User: The target is a DUF1579 domain-containing protein from Flavobacteriaceae.

Target sequence: MINTKIRMEIIEEMKPLMLFKGMWNVQGKNLPGAPIDANQPLHGTQNVTILGNNFLVAHWNYKFVDNEHFGISIIGTDNDSSQPKLHLFDNGGSYRAYDLKIEGNLWTITGETERSTMVFDKEGNTYKEHWEIKLDGKWNPLCERYGTKETVTNKENTI

Starting binder: MRRRFKSLRAILRGAKEVFRAVGKNPRRAYREFLALVKKRGDPDAYRFVRRNPDAIIFLLFFA

Predicted complex (target, then binder):
């Protein structure tokens, strides 16, 4: 049977992810604990949009004092799995995959050598990330990031 | 522990700019970075990088 009408309804597993949809301004800083410069600030943006019914796509660009890191993340649950994932592709040609655990406004993002908690406010207008990195088998602080969503009609009129 | 990170931080900062700009394969970037650290003559930094390959790869491309 061929269904000629495609419904644009997000799947149930994507509903808690919708807090992240939108345009974000991001501030952040490195923490002491890894061989990086502590308190080094970062500033950037994320544009988070929907891909079909299953995924968010985040286009992000972060500026550090002496470099720039930009790329995309694809976030969600494919039709063959019940495990939400975050797939990251960046301007350094790297790929990383993380498991997501979503408990309301708390996201736990877990990879083999990096992990994060991401906490949204109730309205989905701000979030805080706390990242850690595994060194010599022990988790060490890496950075914090703070997102603020653009929620007003001050967006540029794109043509 | 913190003292060895000072030399490694300076080397890592320079290497991140180069490796990100040229889009090197992560494992190749790690091996080149490891060789760079060995050449600088800091044996504690060398051993640390050797013990933590995945974390160093991340730091080369993320922070």
């Amino acid at each position: 049977m061929i269904n000629t009408k495609i419904r644009m309804e997000i799947i149930e597993e994507m509903k808690p992810l919708m807090l992240f949809k939108g345009m974000w301004n991001v501030q952040g800083k490195n923490l002491p604990g890894a061989p990086i410069d502590a308190n080094q600030p970062l500033h950037g943006t994320q544009n988070v949009t929907i891909l079909g019914n299953n995924f968010l796509v985040a286009h992000w660009n972060y500026k550090f004092v002496d470099n720039e890191h930009f790329g995309i993340s694809i976030i969600g649950t494919d039709n063959d799995s019940s495990q939400p994932k975050l797939h990251l592709f960046d301007n350094g040609g790297s790929y990383r995959a993380y498991d997501l655990k979503i408990e309301g406004n708390l996201w736990t993002i877990t990879g083999e050598t990096e992990r994060s908690t991401m906490v949204f406010d109730k309205e989905g207008n701000t979030y805080k990330e706390h990242w850690e990195i595994k060194l010599d088998g022990k988790w060490n602080p890496l950075c914090e990031r703070y997102g603020t969503k653009e929620t007003v009609t001050n967006k540029e009129n794109t043509i | 522990m913190r003292r060895r990170f000072k030399s490694l931080r300076a080397i890592l900062r320079g290497a991140k700019e180069v490796f990100r700009a040229v889009g090197k394969n992560p494992r190749r970037a790690y091996r080149e970075f490891l060789a760079l650290v060995k050449k600088r003559g800091d044996p504690d930094a060398y051993r640390f990088v050797r013990r933590n390959p995945d974390a160093i790869i991340f730091l080369l491309f993320f922070a």

All structures and binding effects here are computed predictions rather than measurements.

The first step makes R20P in the binder's helix 1 and F58Y in helix 4. R20 has no lasting target contact, while F58 rests against target R96, E114, I133 and L142. What happens?

Reply: The pair is predicted to be harmful, and the variant has no reliable placement on the target. Proline may disrupt the helix, or tyrosine's hydroxyl may fit poorly. The starting binder remains the working design.

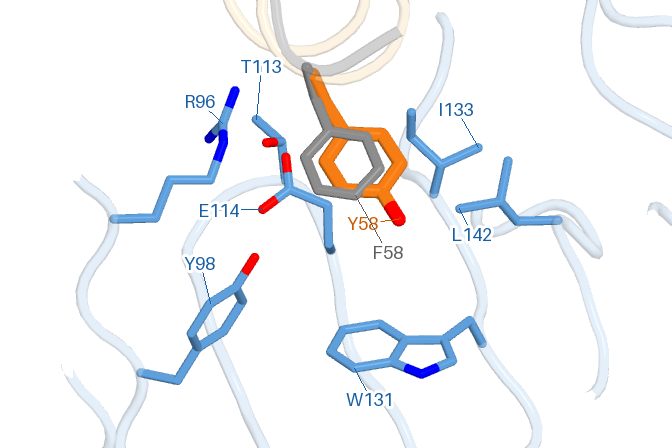
F58Y overlaid on the earlier pose near target R96, E114 and I133, with the old side chain gray, the new one orange and target residues blue. Each close-up shows one of several predicted models, with close polar atoms joined by dashes; the text counts only contacts that most of the models share.

User: What about G23Y in a loop, with A55F and F58V in helix 4? G23 has no steady partner, while A55, like F58, touches target I133.

Reply: These changes are expected to hurt badly. No dependable pose emerges. Crowding at binder position 55 and lost packing at 58 are both plausible, as is strain in the loop.

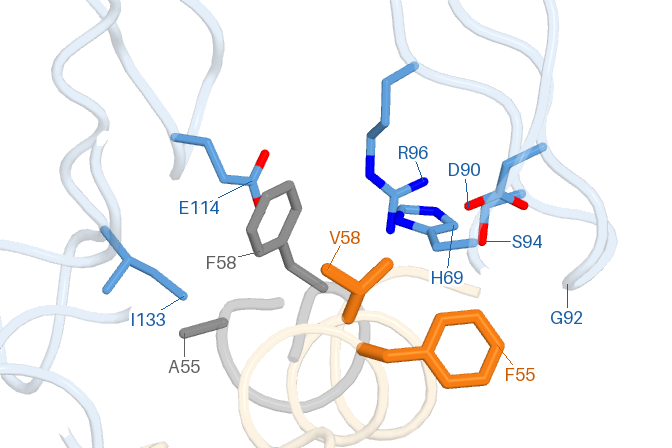
F58V and A55F near target H69, R96, E114 and I133.

User: And K16E in helix 1 with D54V in helix 4? K16 makes no regular contact, and D54 lies near the similarly charged target E112.

Reply: This step is predicted to be very harmful, leaving the binding geometry uncertain. Removing a repulsion would seem favorable, so the contacts do not explain it.

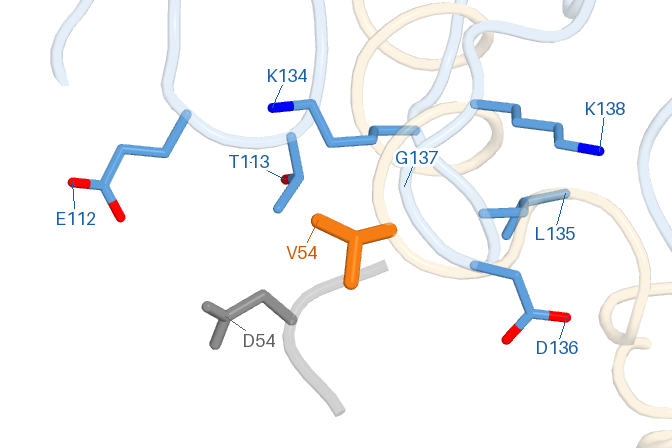
D54V overlaid on the earlier pose near target E112 and T113.

User: Binder P26, early in helix 2, only grazes target S94. What does P26A do alone?

Reply: It is expected to hurt greatly, and the binder cannot be placed with confidence. With so little contact to lose, proline's rigid ring may matter mainly for shaping the entry to the helix.

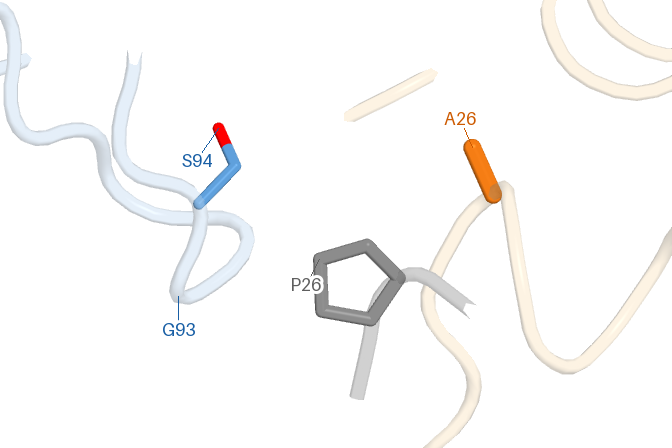
P26A overlaid on the earlier pose beside target G93 and S94.

User: Next come R9K and F19Y in helix 1. R9 lies against target P35, I36 and D37, and F19 has no stable contact. How do they fare?

Reply: They are predicted to be very helpful, and both enter the working design. K9 touches only target P35, while Y19 packs against and hydrogen-bonds to target N67. Binder K24 bonds to the backbone of target D66, the backbone of binder L60 bonds to N67, and binder A55 reaches target L135. Binder R13 loses its salt bridge to target D37. The new hydroxyl may help anchor the binder near N67, though neither change is tested alone.

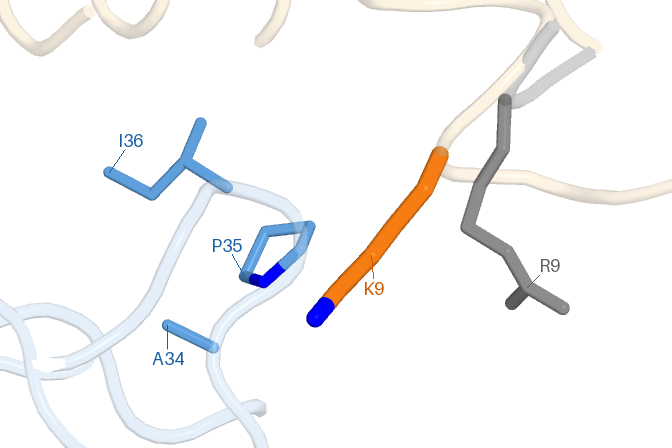
R9K near target A34, P35 and I36, with the old binder overlaid on the new pose.

User: What of F58K and F62M in helix 4? F58 now contacts target H69, R96, E114, I133 and L142, and F62 meets target I36, F64, L142 and C143.

Reply: The combination is expected to hurt and is dropped. M62 keeps those partners, but K58 retains only E114 and I133 and approaches the positive target R145. Lost aromatic packing and repulsion probably outweigh a new salt bridge from binder K16 to target D66.

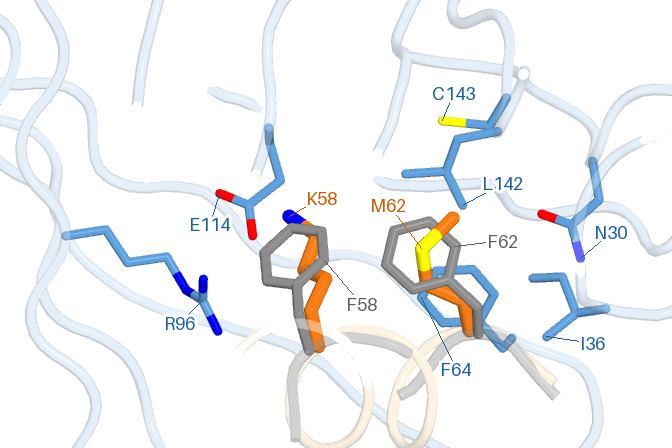
F62M and F58K among target I36, F64, E114 and L142.

User: Suppose helix 4 takes D54W, A55S and L59F. On the target, D54 touches T113 and bonds through its backbone to R96, A55 meets I133 and L135, and L59 meets those two plus P35 and I36.

Reply: That is predicted to be severely harmful, with no trustworthy pose. Two bulky rings may overfill this face, and serine may suit its hydrophobic neighbors poorly.

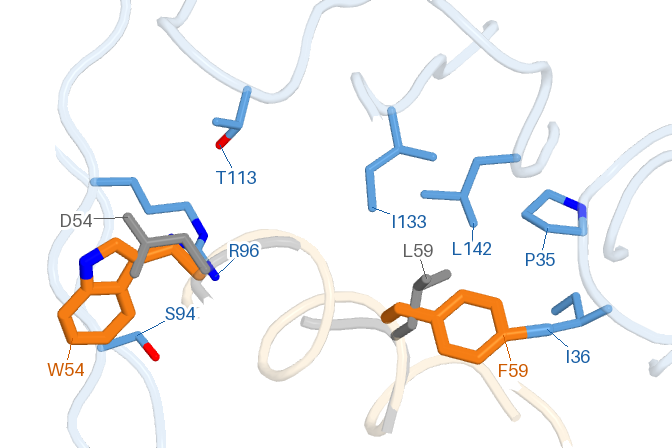
L59F and D54W near target P35, R96, T113 and I133.

User: How about F5Y in the opening loop, with L8K and L12F in helix 1? F5 has no steady partner, and both leucines touch target P35.

Reply: Together they are expected to help, so the working design takes all three. F12 rests on P35, K8 only brushes it, and Y5 remains unengaged. Binder L59 loses target I36. Aromatic rings often pack well against proline, which may explain the gain, but F12's share is not isolated.

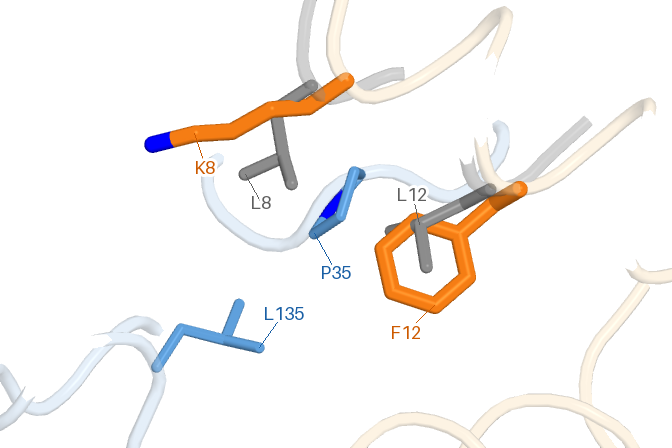
L12F and L8K near target P35 and L135.

User: What follows from P26L with the loop change N52L? P26 now rests on target G92, while N52 touches target L135 and hydrogen-bonds to the backbone and side chain of target D136.

Reply: This pair is expected to hurt severely, and its placement is unresolved. Leucine offers neither asparagine's side-chain hydrogen bonds nor proline's rigidity, so either loss could be responsible.

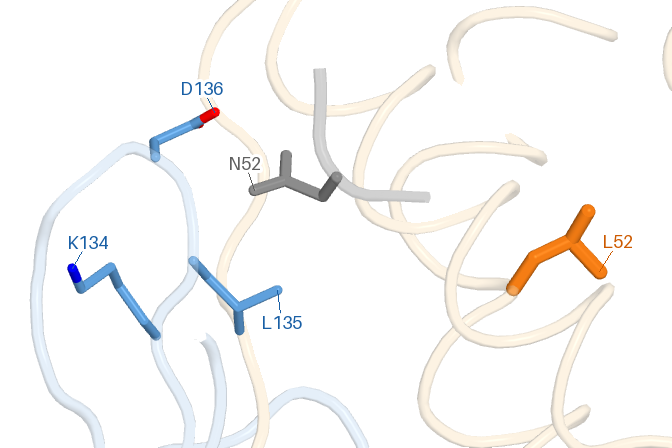
N52L overlaid on the earlier pose beside target L135 and D136.

User: Consider F48H in helix 3, with A55L and F61N in helix 4. F48 touches target L135, and A55 touches target I133 and L135. F61 lies on target H69 and N91, its backbone bonding to N67.

Reply: The set is predicted to be very harmful. N61 keeps H69 and N67 and adds a bond to target D90. However, binder H48, L55 and N52 all lose L135, and N52 loses its bonds to target D136. Releasing that patch is a likely cause.

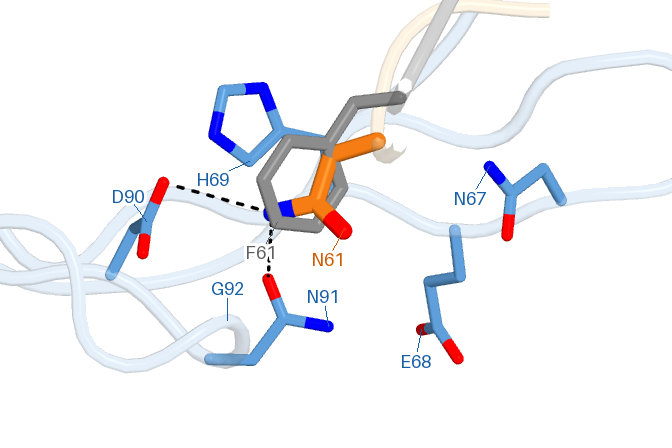
F61N among target N67, H69, D90 and N91.

User: What about V37L in helix 2, R47D in helix 3 and D54E? Of the old residues, only D54 engages the target, at R96 and T113.

Reply: They are predicted to be harmless but bring no clear gain, so the working design stands. E54 keeps the backbone bond and adds a salt bridge to target R96, and binder R51 pairs with target D136. Binder R27 comes near the like-charged R96. These contacts leave the lack of benefit unexplained.

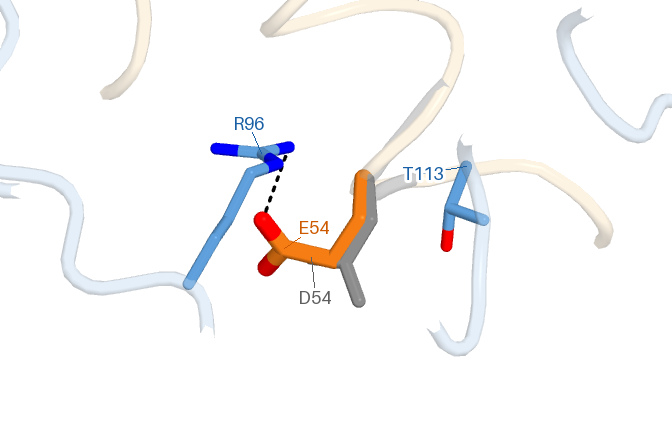
D54E beside target R96 and T113.

User: How does P26A alone fare now that the proline contacts target G92?

Reply: Again it is expected to hurt greatly, with no credible pose. The penalty appears with or without the G92 contact, which suggests a role in backbone shape.

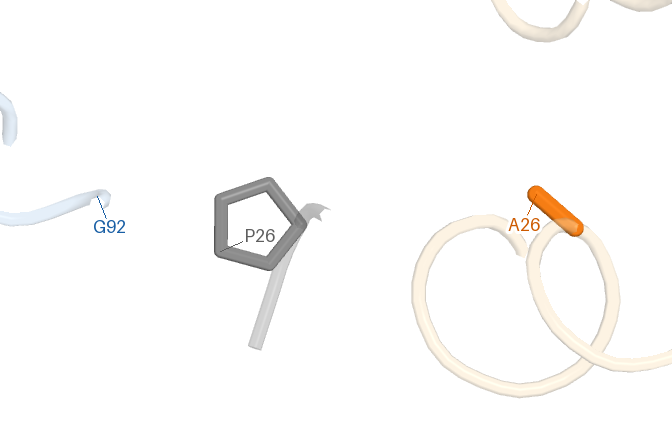
P26A overlaid on the earlier pose beside target G92.

User: Binder L59 in helix 4 sits against target P35 and I133. What does L59Q do?

Reply: This single change is predicted to be highly harmful. Q59 trades both partners for target I36, and binder F58 also loses I133, although binder R13 regains its bridge to target D37. A polar amide probably cannot replace leucine between these hydrophobic surfaces.

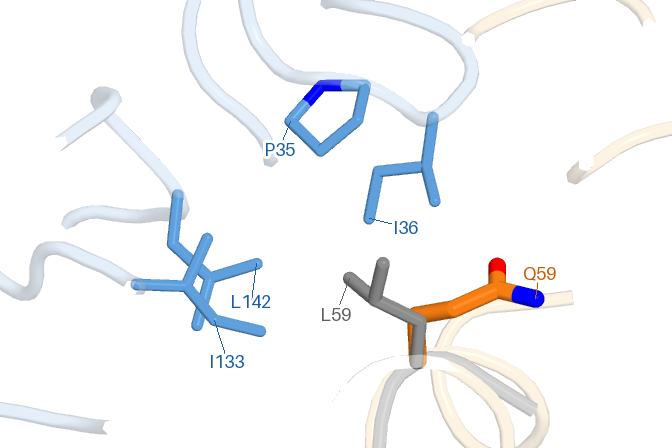
L59Q among target P35, I36 and I133.

User: And F12Q and R20E in helix 1, with A63G at the tail? F12 touches target P35, R20 now forms a salt bridge with target D66, and A63 meets target Q40 and V65.

Reply: Overall the step is predicted to be harmless, though it is not carried forward. Q12 still contacts P35, E20 faces the like-charged D66, and G63 only skims the target. Gains elsewhere may compensate: binder K9 and L59 reach target I36, and binder R13 pairs with target D37.

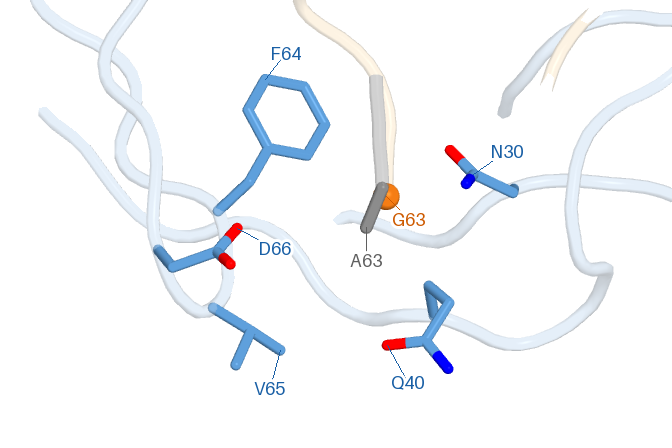
A63G near target Q40, F64, V65 and D66.

User: What if F62, nestled against target I36, F64, L142 and C143, gains a hydroxyl through F62Y?

Reply: That is expected to hurt. Y62 hydrogen-bonds to target R145 and, through its backbone, to target N30, but it loses I36. The bonds may not repay the cost of putting a polar group in a largely hydrophobic site.

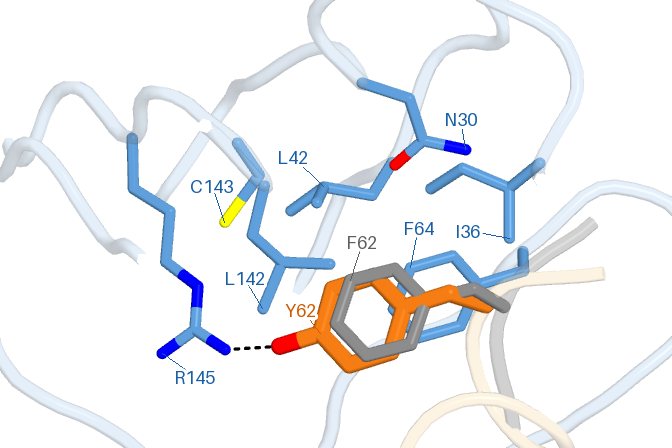
F62Y among target N30, I36, F64 and R145.

User: What does D54E do by itself? The aspartate still touches target T113, with its backbone bonded to target R96.

Reply: Alone, it is predicted to be helpful and joins the working design. E54 gives up T113, keeps the backbone bond and forms a salt bridge with R96, presumably thanks to its longer reach. Binder F61 gains target G92, while binder R27 again nears R96. The earlier companions, V37L and R47D, may have masked the benefit.

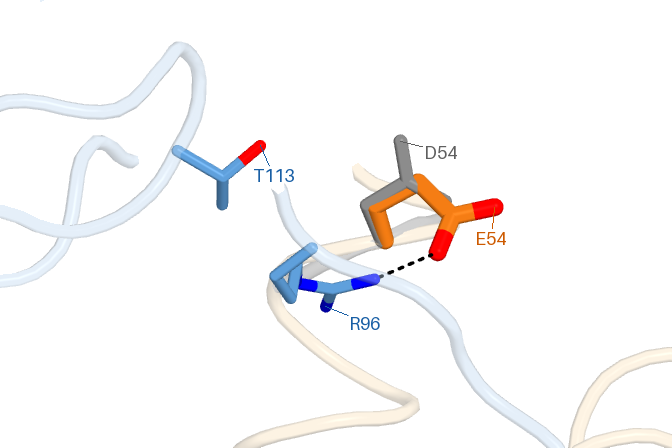
D54E with target R96 and T113.

User: How about K24G in the loop, with P26A and R40A in helix 2? K24 bonds to the backbone of target D66, P26 touches target G92, and R40 has no lasting contact.

Reply: These are expected to hurt substantially. A26 keeps G92 and even adds a backbone bond to it, but G24 loses the D66 bond, binder Y19 leaves target N67, and binder R27 loses its bond to target S94. A looser loop may shift the whole region.

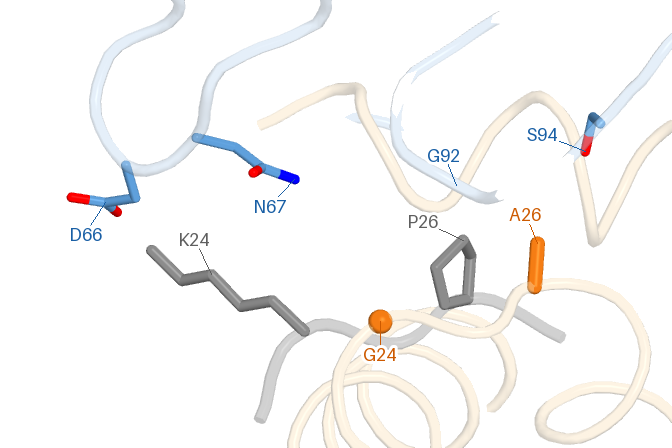
P26A and K24G near target D66, N67, G92 and S94.

User: And P26A with F62Y, where the old residues meet target G92 and the pocket around target F64, respectively?

Reply: The pairing is predicted to be very harmful and gives no reliable arrangement. Each change was unfavorable alone, and neither appears to rescue the other.

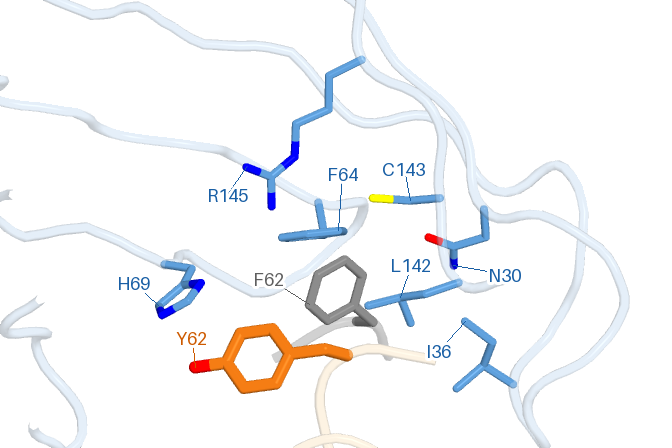
F62Y overlaid on the earlier pose near target I36, F64 and L142.

User: What about P26A with F61S? Both old residues touch target G92, and F61 also covers target H69, D90 and N91 while its backbone bonds to N67.

Reply: This too is expected to hurt badly, leaving the pose uncertain. Serine probably sacrifices the ring's broad packing, but P26A could account for the result by itself.

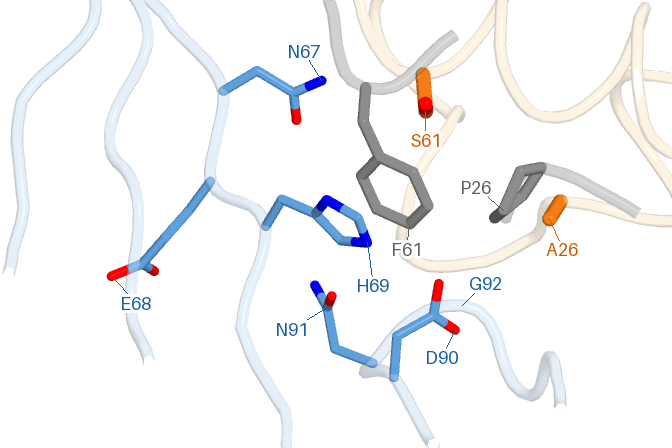
F61S and P26A overlaid on the earlier pose near target H69, D90, N91 and G92.

User: Which design comes out best, and what does this target want?

Reply: The best carries F5Y, L8K, R9K, L12F, F19Y and D54E. Together these changes are predicted to be very helpful relative to the start, and the interface is modelled with confidence.

Its sequence is: MRRRYKSKKAIFRGAKEVYRAVGKNPRRAYREFLALVKKRGDPDAYRFVRRNPEAIIFLLFFA

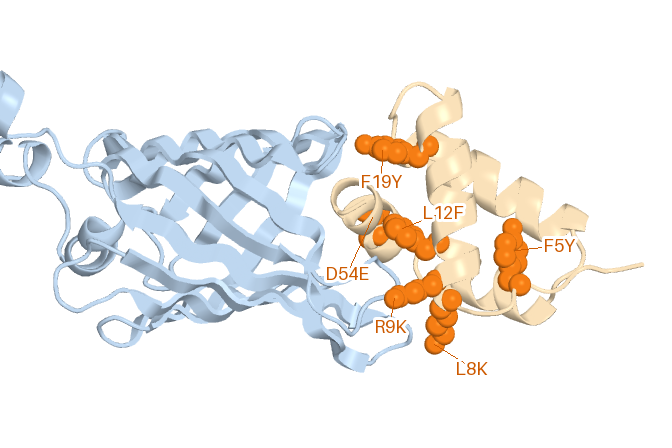
The final complex, with the target pale blue, the binder pale orange and side chains that differ from the start as orange spheres.

The predictions favor a hydrophobic face on the binder's helix 4: small A55 against target I133 and L135, L59 between target P35 and I133, and phenylalanines at 58, 61 and 62. Single changes support L59 and F62, while the case for the others rests on combinations. Binder F48 extends this packing at target L135, and F12 covers target P35, though glutamine there is tolerated in one combination.

Around that face, they favor matched polar partners: binder E54 with target R96, binder Y19 with target N67, binder K24 with the backbone of target D66, and binder N52 with target D136. They also favor keeping binder P26, since every variant replacing it is expected to hurt greatly.

They argue against polar replacements at binder positions 59 and 62 and, less directly, against bulk at 55 or giving up phenylalanine at 58 or 61. An extra hydrogen bond is not expected to help here when it costs the central hydrophobic packing.